Editing a nanobody against a Rhodanobacter tail assembly chaperone

The target is a tail assembly chaperone, or possibly one domain of it, from an unclassified Rhodanobacter: MAGAGFHHHADIEARMLTTDTTSDTFTRTVKVRFATESGGFREGDFKASFRRITKERLDEFLDDEAGYTQSEVLDEVLTGVSGIGQKGEDGKIEELPPADQLKWVRNSIECCNAAFRDFFEAMRQDNGAEKTSKKRR

The starting binder is a nanobody of 114 residues: QVQLVESGGGLVQVGGSLRLSCVVSGSITHYIFMGWYRQAPGKRREMVADIVVRFNIEYAGSVKGRFTISRDNAKKTSYLQMNNVKPEDTGVYYCRLDSEGSYWGQGTQVTVSS

Predicted complex (target, then binder):
């Protein structure tokens, strides 16, 4: 059978979901800002590795009766951090060991708040998709 | 079905205060985001404040320190306390809820007069 004769076969397969389409983790660039001693803010970012969770586990985190805290959620889902360094003796910035980066982020109120928000932001479909209350429309 | 109904809008003098309410009705078990957006004439709708999962709150820079978002889960209600309002706060204020989908109210007008 002669088909339509155009090259969309690879496009269809590239959009097709399979059960191994998603990884167990995903990466986000987490933007954060810190109050400075001068009264302004310093902005920065880091890479966060997040554990992908099931719909069922998400529902448990969202359940008010279960009462999961931000810290408990991050303990489960924030599995790694990169992009955190410190100045060495020669003044050059060296990236911290992975465990130290995660520890530093987990001890930063600003970073924890930003990581928590960004984890849930990653689950949001695009802001252009909108459902509204139908009252009086 | 889920419905969001805003109230509390109106005319307010520069420097004054106003409290907006958003009541959520219908069957909803969990909130991911609950927030407030606004749209001035000829401008895009912009985020004003929101809460992620019970306690993580963010504000637009232009309202930080003047506006406060809060939530009463028992009443299924979100509040936006607007203090020290400015002319640029004029617009239609919408509440938004993200759960299984994104839901918006129909909006309430806030007009700041000098």
């Amino acid at each position: 059978m002669a088909g339509a004769g155009f090259h969309h076969h690879a496009d269809i397969e590239a959009r097709m979901l399979t059960t191994d389409t998603t990884s167990d983790t995903f990466t986000r660039t987490v933007k954060v800002r810190f109050a400075t001693e001068s009264g302004g803010f310093r902005e920065g970012d880091f890479k966060a590795s997040f554990r992908r969770i099931t719909k069922e586990r998400l529902d448990e985190f969202l359940d008010d009766e279960a009462g999961y805290t931000q810290s408990e959620v991050l303990d489960e889902v924030l599995t790694g951090v990169s992009g955190i360094g410190q100045k060495g003796e020669d003044g050059k910035i060296e990236e911290l060991p992975p465990a130290d980066q995660l520890k530093w982020v987990r001890n930063s109120i600003e970073c924890c708040n930003a990581a928590f928000r960004d984890f849930f932001e990653a689950m949001r479909q695009d802001n252009g998709a909108e459902k509204t209350s139908k009252k009086r429309r | 079905q889920v419905q969001l109904v805003e109230s509390g809008g109106g005319l307010v003098q520069v420097g004054g205060s106003l409290r907006l309410s958003c009541v959520v009705s219908g069957s909803i078990t969990h909130y991911i985001f609950m927030g407030w957006y606004r749209q001035a004439p000829g401008k895009r709708r912009e985020m004003v404040a929101d809460i992620v999962v019970r306690f993580n709150i963010e504000y637009a820079g232009s309202v930080k320190g003047r506006f406060t978002i809060s939530r009463d889960n028992a009443k299924k209600t979100s509040y936006l306390q607007m203090n020290n309002v400015k002319p640029e706060d004029t617009g239609v204020y919408y509440c938004r809820l993200d759960s299984e989908g994104s839901y918006w109210g129909q909006g309430t007008q806030v007009t700041v007069s000098s």

Residues are numbered sequentially along each chain, without an antibody numbering scheme. All structures and binding outcomes here are computer predictions, not measurements.

The site is mostly helical, with a loop running from about Asp63 to Thr69. The target's Leu62, Phe116 and Phe120 offer a hydrophobic surface, flanked by acidic Asp59 and Asp64 and basic Arg117 and Arg124. The nanobody meets it with all three of its binding loops, CDR1, CDR2 and CDR3.

Introduced into the starting design, H30D, R54Q, F55Y and E58R produce a large predicted loss in binding. No reliable pose emerges, so only the old contacts can guide us. In CDR1, the edit puts an acid where His30 lay against the target's Asp59 and Asp63. In CDR2, Arg54 and Glu58 give up the charges that paired with the target's Asp64 and Arg117. No single edit can be blamed.

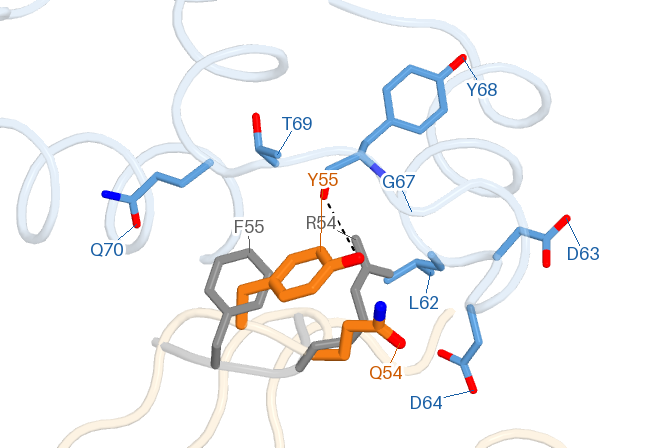
R54Q and F55Y are shown near the target's Leu62, Asp64, Tyr68 and Gln70, with old side chains in gray, new ones in orange and target residues in blue. Only one of the repeated predictions is pictured each time, with dashes for its possible hydrogen bonds; the text counts only contacts that most of the models share.

The Y103H variant's computed affinity is on par with that of the starting design. Neither tyrosine nor histidine at this CDR3 position makes lasting contact with the target, which probably explains the indifference. The edit is not kept.

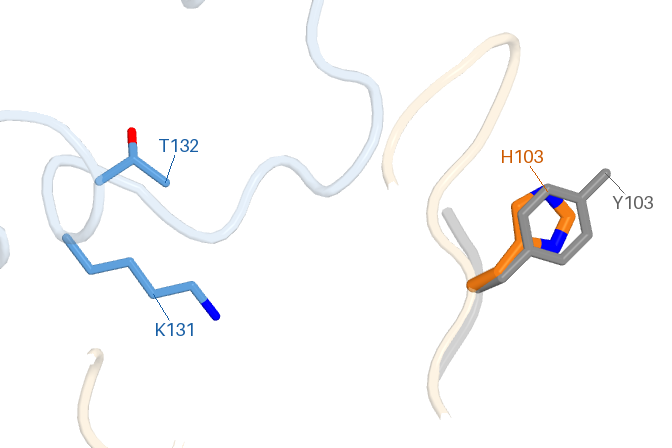
Y103H is shown with the target's Lys131 and Thr132.

With R54Q, E58S, S102R and Y103W in place, predicted binding is much weaker than for the starting design, and the pose is uncertain. The two CDR3 positions had no steady contacts to lose. Suspicion falls more on CDR2, where neutral glutamine and serine cannot form the salt bridges to the target's Asp64 and Arg117.

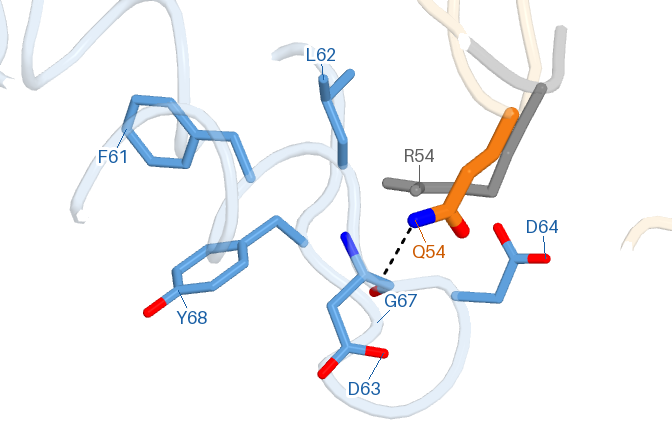
R54Q is shown with the target's Phe61, Leu62, Asp64 and Tyr68.

Together, T29S, Y31I and E58R produce a predicted gain over the starting design, and this variant becomes the best design so far. In CDR1, position 29 stays clear of the target and position 31 still only grazes its Leu62. Arg58 rests against the target's Arg117 as glutamate did, but a like charge replaces the salt bridge. Elsewhere, the binder's Arg96 gains a salt bridge to Asp126, while its Phe33 leaves Phe120 and Glu121. These contacts do not readily explain the gain, though they suggest that the Glu58 salt bridge is dispensable.

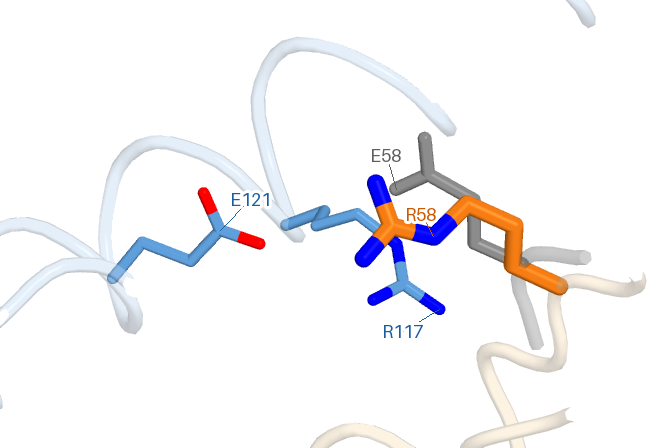
E58R is shown with the target's Arg117 and Glu121.

The V53A variant's computed affinity improves over the best design so far, and the edit is carried forward. Valine at this CDR2 position touched the target's Leu62, Phe116 and Phe120, whereas alanine touches just the phenylalanines. The binder's Arg54 now packs against Leu62 instead of hydrogen bonding to its backbone, and CDR1 sheds some packing. The smaller side chain may let the loop settle more comfortably on the aromatic surface.

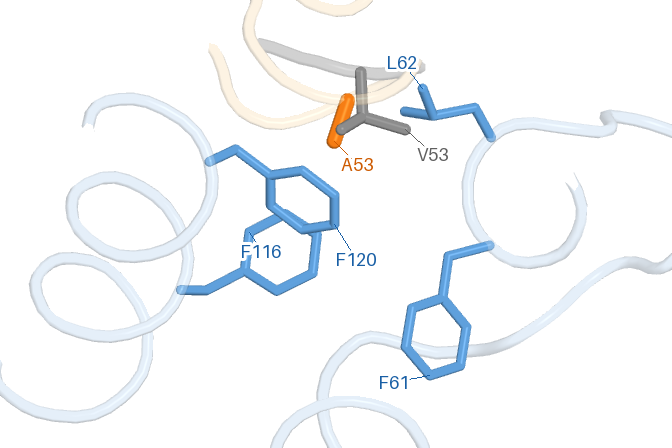
V53A is shown with the target's Phe61, Leu62, Phe116 and Phe120.

With D50N, D98K, G101T and S102D in place, predicted binding is far weaker than for the best design so far. The model finds no dependable pose. The binder's Asp50 and Asp98 had paired with the target's Arg117 and Arg124, so neutralizing one acid and reversing the charge of the other is a plausible cause, although neither edit is tested alone.

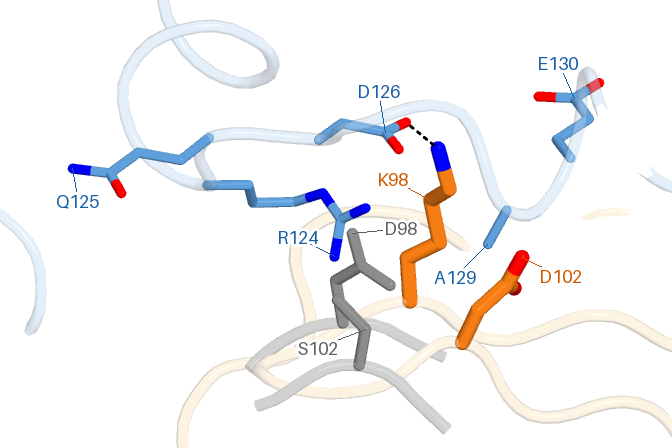
D98K and S102D are shown with the target's Arg124, Gln125 and Asp126.

Introduced into the best design so far, N56F, R96K and S102W produce a large predicted loss and leave the pose unresolved. Asn56 in CDR2 had hydrogen bonded to the target's Arg117 and the backbone of Asn113, which a phenylalanine side chain cannot do. The CDR3 edits may also contribute, shortening the partner of the target's Asp126 and adding bulk nearby.

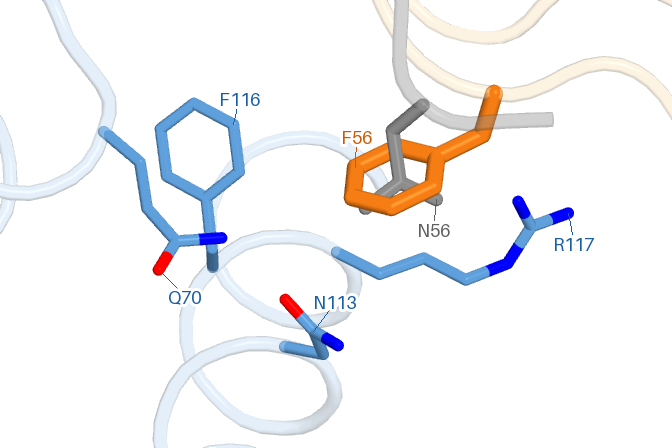
N56F is shown with the target's Gln70, Asn113, Phe116 and Arg117.

The S102T variant's computed affinity falls far below that of the best design so far. Serine only brushed the target's Gln125 and Asp126, and threonine makes no steady contact. Over in CDR2, Asn56 loses its hydrogen bond to the backbone of the target's Asn113. These small changes hardly account for so large a decline.

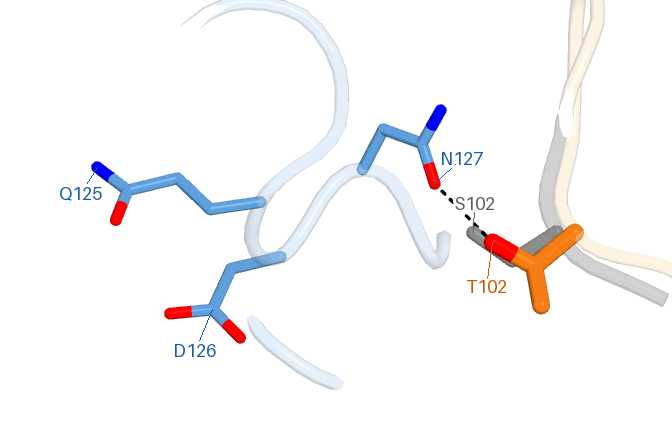
S102T is shown with the target's Gln125, Asp126 and Asn127.

With G101Y in place, predicted binding is much weaker than for the best design so far. Glycine lay lightly against the target's Gln125, tyrosine finds no lasting partner, and the binder's Arg54 loses its packing on Leu62. The contacts explain little, but glycine allows backbone shapes that other residues resist, and CDR3 may need that freedom.

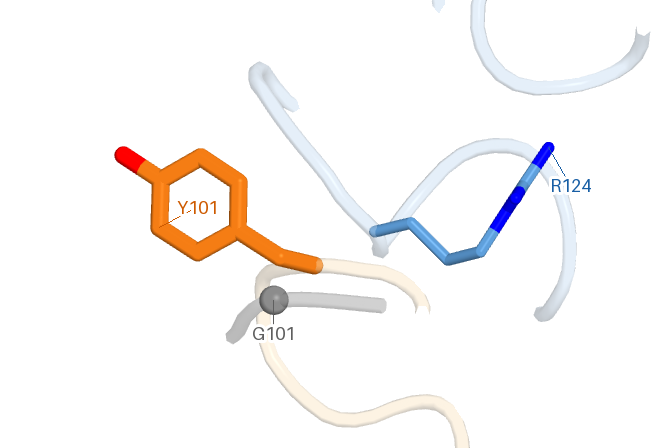
G101Y is shown near the target's Arg124, with the old binder laid onto the new pose.

In combination, I51F, R58L and S102D produce a large predicted loss against the best design so far, with no trustworthy pose. Ile51 had no steady target contact, so a larger ring there might disturb the support for CDR2. Leu58 changes the surface facing the target's Arg117, and Asp102 brings an acid near its Asp126. Their effects cannot be separated.

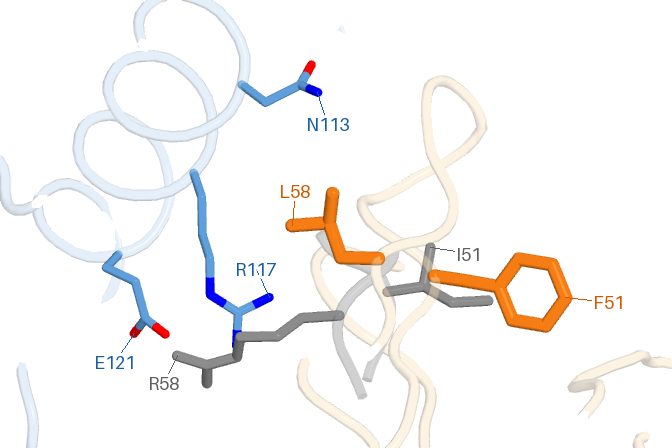
R58L and I51F are shown with the target's Asn113, Arg117 and Glu121.

The H30Y, F33Y and F55Y variant's computed affinity declines sharply relative to the best design so far. Yet the contacts look reasonable. Tyr30 lies on the target's Leu58, Asp59 and Leu62, Tyr33 stays on Arg124, and Tyr55 adds hydrogen bonds to the backbone from Tyr68 to Gln70. They leave the loss unexplained, a reminder that added contacts need not improve a design.

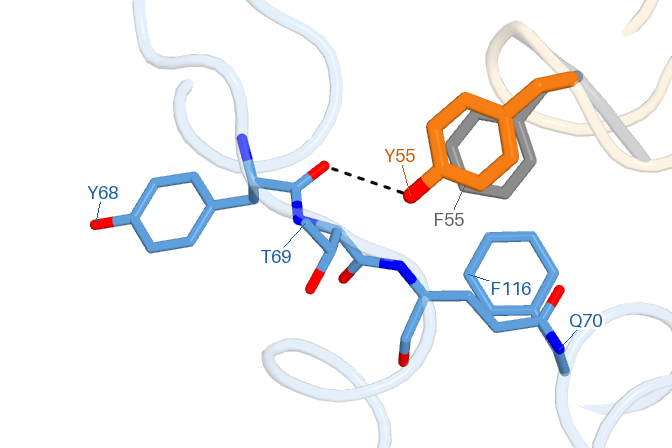
F55Y is shown with the target's Tyr68, Thr69, Gln70 and Phe116.

With R54K in place, predicted binding is weaker than for the best design so far. Arginine formed a salt bridge with the target's Asp64 and hydrogen bonded to the backbone of Phe61 and Tyr68. Lysine reaches the backbone of Phe61 and Asp63 but loses both Asp64 and Tyr68. Positive charge alone thus seems insufficient. Arginine's broad guanidinium group can probably span partners that lysine's single amine cannot.

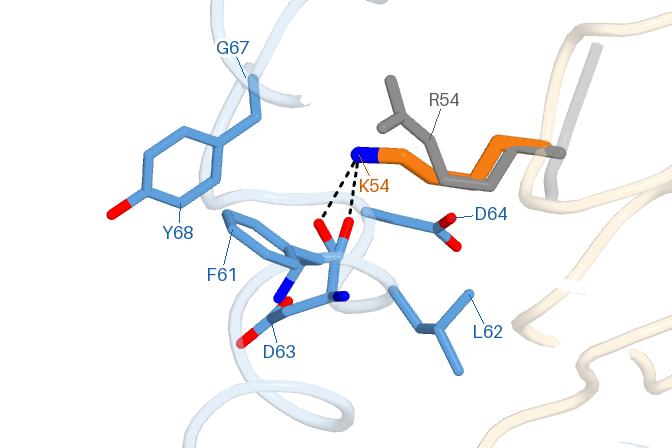
R54K is shown with the target's Phe61, Asp63, Asp64 and Tyr68.

Introduced into the best design so far, E100D produces no net change in predicted binding and is not kept. The shorter acid in CDR3 loses the salt bridge to the target's Lys55 and the backbone hydrogen bond to Gln125, while the binder's Phe55 gains packing on Thr69. Either the lost contacts are worth little or the new one offsets them.

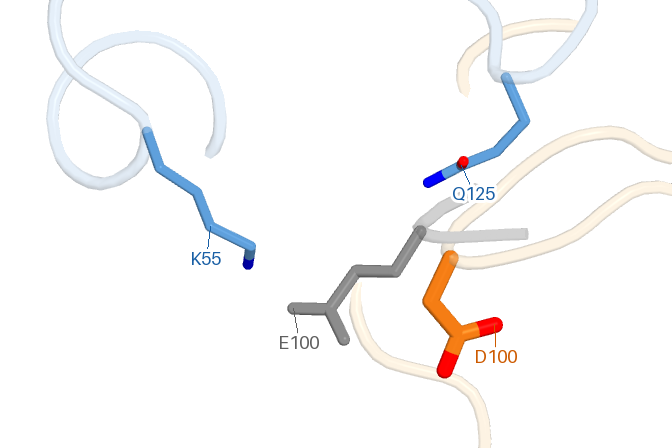
E100D is shown with the target's Lys55 and Gln125.

The S29Y, F33A, I51Y and D98E variant's computed affinity is far below that of the best design so far, and no pose is convincing. Phe33 and Asp98 both met the target's Arg124, so shrinking one and lengthening the other alters that contact. The tyrosines also add bulk where there was little or no target contact. The cause remains open.

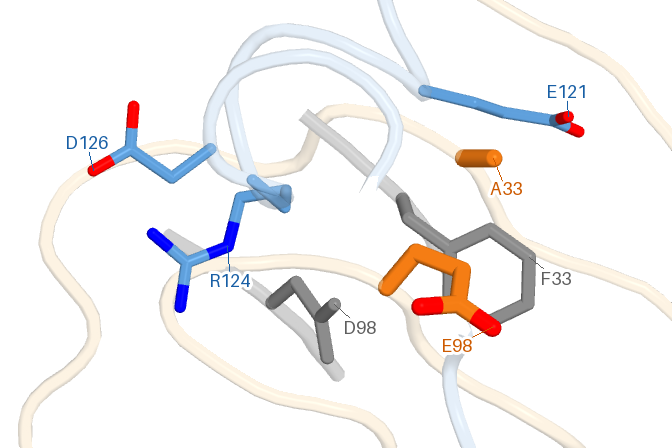
D98E and F33A are shown with the target's Glu121, Arg124 and Asp126.

With H30R, F33G, F55I and S102T in place, predicted binding is stronger than for the best design so far, and all four edits are carried forward. The pose shifts. Histidine lay on the target's Leu62 and Asp63, whereas Arg30 packs on Leu58 and Leu62 and forms a salt bridge with Asp59, a good match for its long chain and charged tip. Ile55 keeps the packing on Gln70 and Phe116 and adds Thr69. Gly33 gives up contact with Arg124, to which Thr102 now hydrogen bonds. No edit can claim the credit, but S102T was very unfavorable alone, so its effect appears to depend on the other edits and the pose.

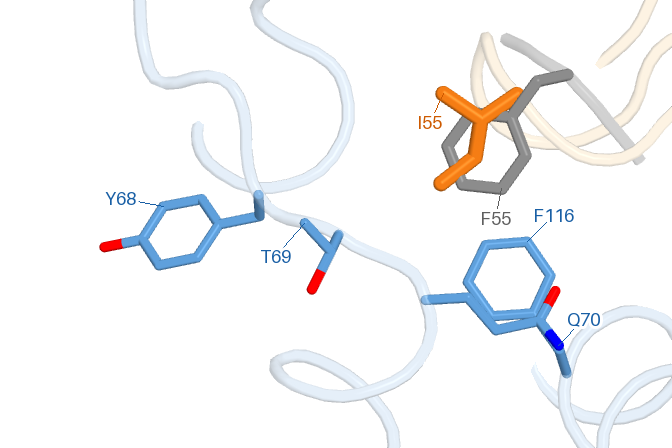
F55I is shown with the target's Tyr68, Thr69, Gln70 and Phe116.

Introduced into the best design so far, A53Y, R54L, N56T and G101D produce a large predicted loss, without a credible pose. Tyrosine may crowd the target's Phe116 and Phe120. Leucine cannot reproduce the polar contacts of Arg54, threonine may not reach the partners of Asn56, and CDR3 loses its glycine. Any of these could contribute.

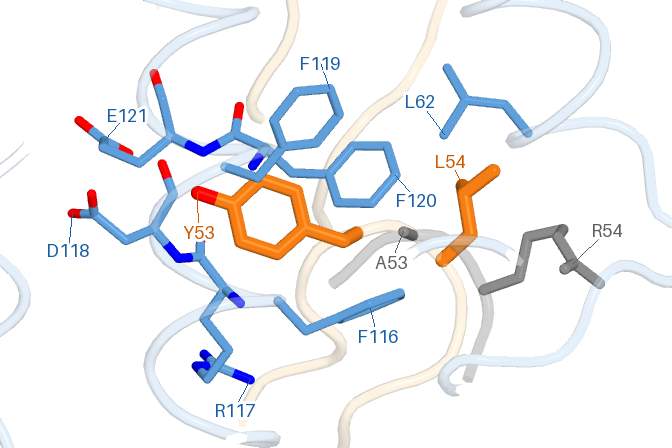
R54L and A53Y are shown near the target's Leu62, Phe116 and Phe120, with the variant laid onto the earlier design's pose.

The R30K, A53N and G101L variant's computed affinity declines steeply relative to the best design so far. Lys30 keeps the salt bridge to the target's Asp59 but leaves Leu58 and comes near the like-charged Lys55. Asn53 puts a polar amide against the target's Leu62, Phe116 and Phe120, while Leu101, like glycine, only skims Arg124. The binder's Arg54 also loses its contacts with Phe61, Leu62 and Asp63, so a disturbed CDR2 is one possible explanation.

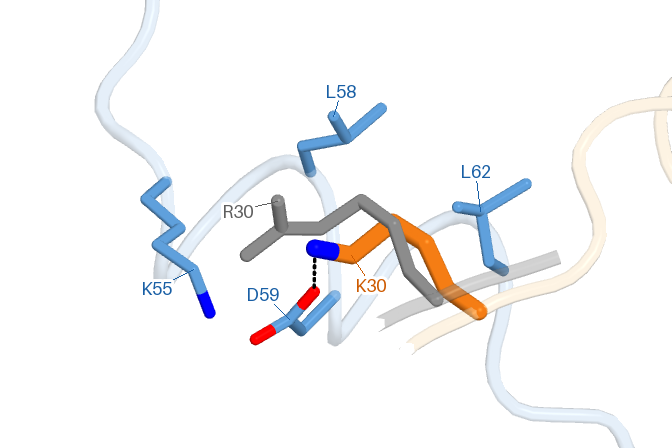
R30K is shown with the target's Lys55, Leu58, Asp59 and Leu62.

With R30I, I31L and R58Y in place, predicted binding is much weaker than for the best design so far, and the pose cannot be trusted. Isoleucine cannot form the salt bridge that Arg30 made with the target's Asp59. That may matter, but so may the new ring facing its Arg117 or the subtler change at position 31.

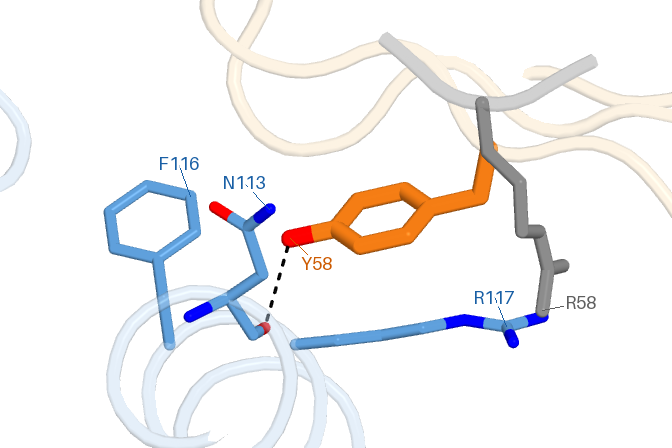
R58Y is shown with the target's Asn113, Phe116 and Arg117.

The best design overall carries T29S, H30R, Y31I, F33G, V53A, F55I, E58R and S102T. Its interface is modelled with confidence, and it is predicted to bind far better than the starting design.

Its sequence is: QVQLVESGGGLVQVGGSLRLSCVVSGSISRIIGMGWYRQAPGKRREMVADIVARINIRYAGSVKGRFTISRDNAKKTSYLQMNNVKPEDTGVYYCRLDSEGTYWGQGTQVTVSS

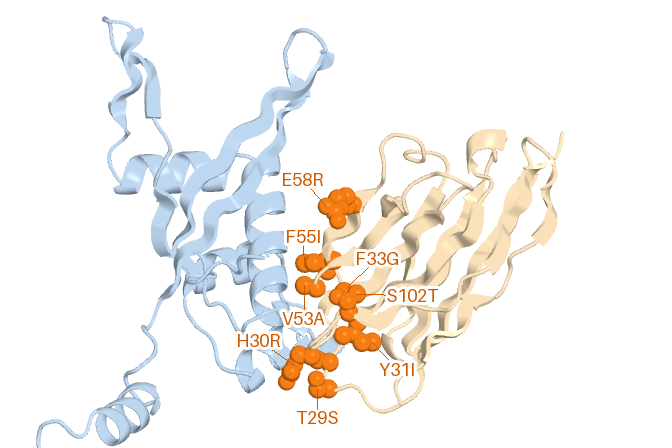
The final complex is shown with the target in pale blue, the binder in pale orange and the side chains that differ from the start as orange spheres.

The predictions favor an interface centered on CDR2. The clearest preferences, each from a single edit, are for small, nonpolar alanine at binder position 53, against the target's Phe116 and Phe120, and arginine at 54, which engages Asp64 and the nearby backbone. Around them, the best design uses hydrophobic Val52 and Ile55, an amide at 56 to hydrogen bond with the target's Gln70, Asn113 and Arg117, and an acid at 50 to pair with Arg117. At the edges, the binder's Arg30 meets Asp59 and the neighboring leucines, Ile32 covers Phe120 and Met123, and Asp98 and Thr102 meet Arg124. Support for these surrounding choices, and for Arg58, comes only from contacts and combined edits.

The predictions argue against replacing the binder's Arg54, even with lysine, or its Gly101. More tentatively, they disfavor large or polar side chains at 53, aromatic rings at 51, tyrosine at 55, and loss of the polar groups at 50 and 56. Threonine at 102 is favored only in company with the edits that shift the pose.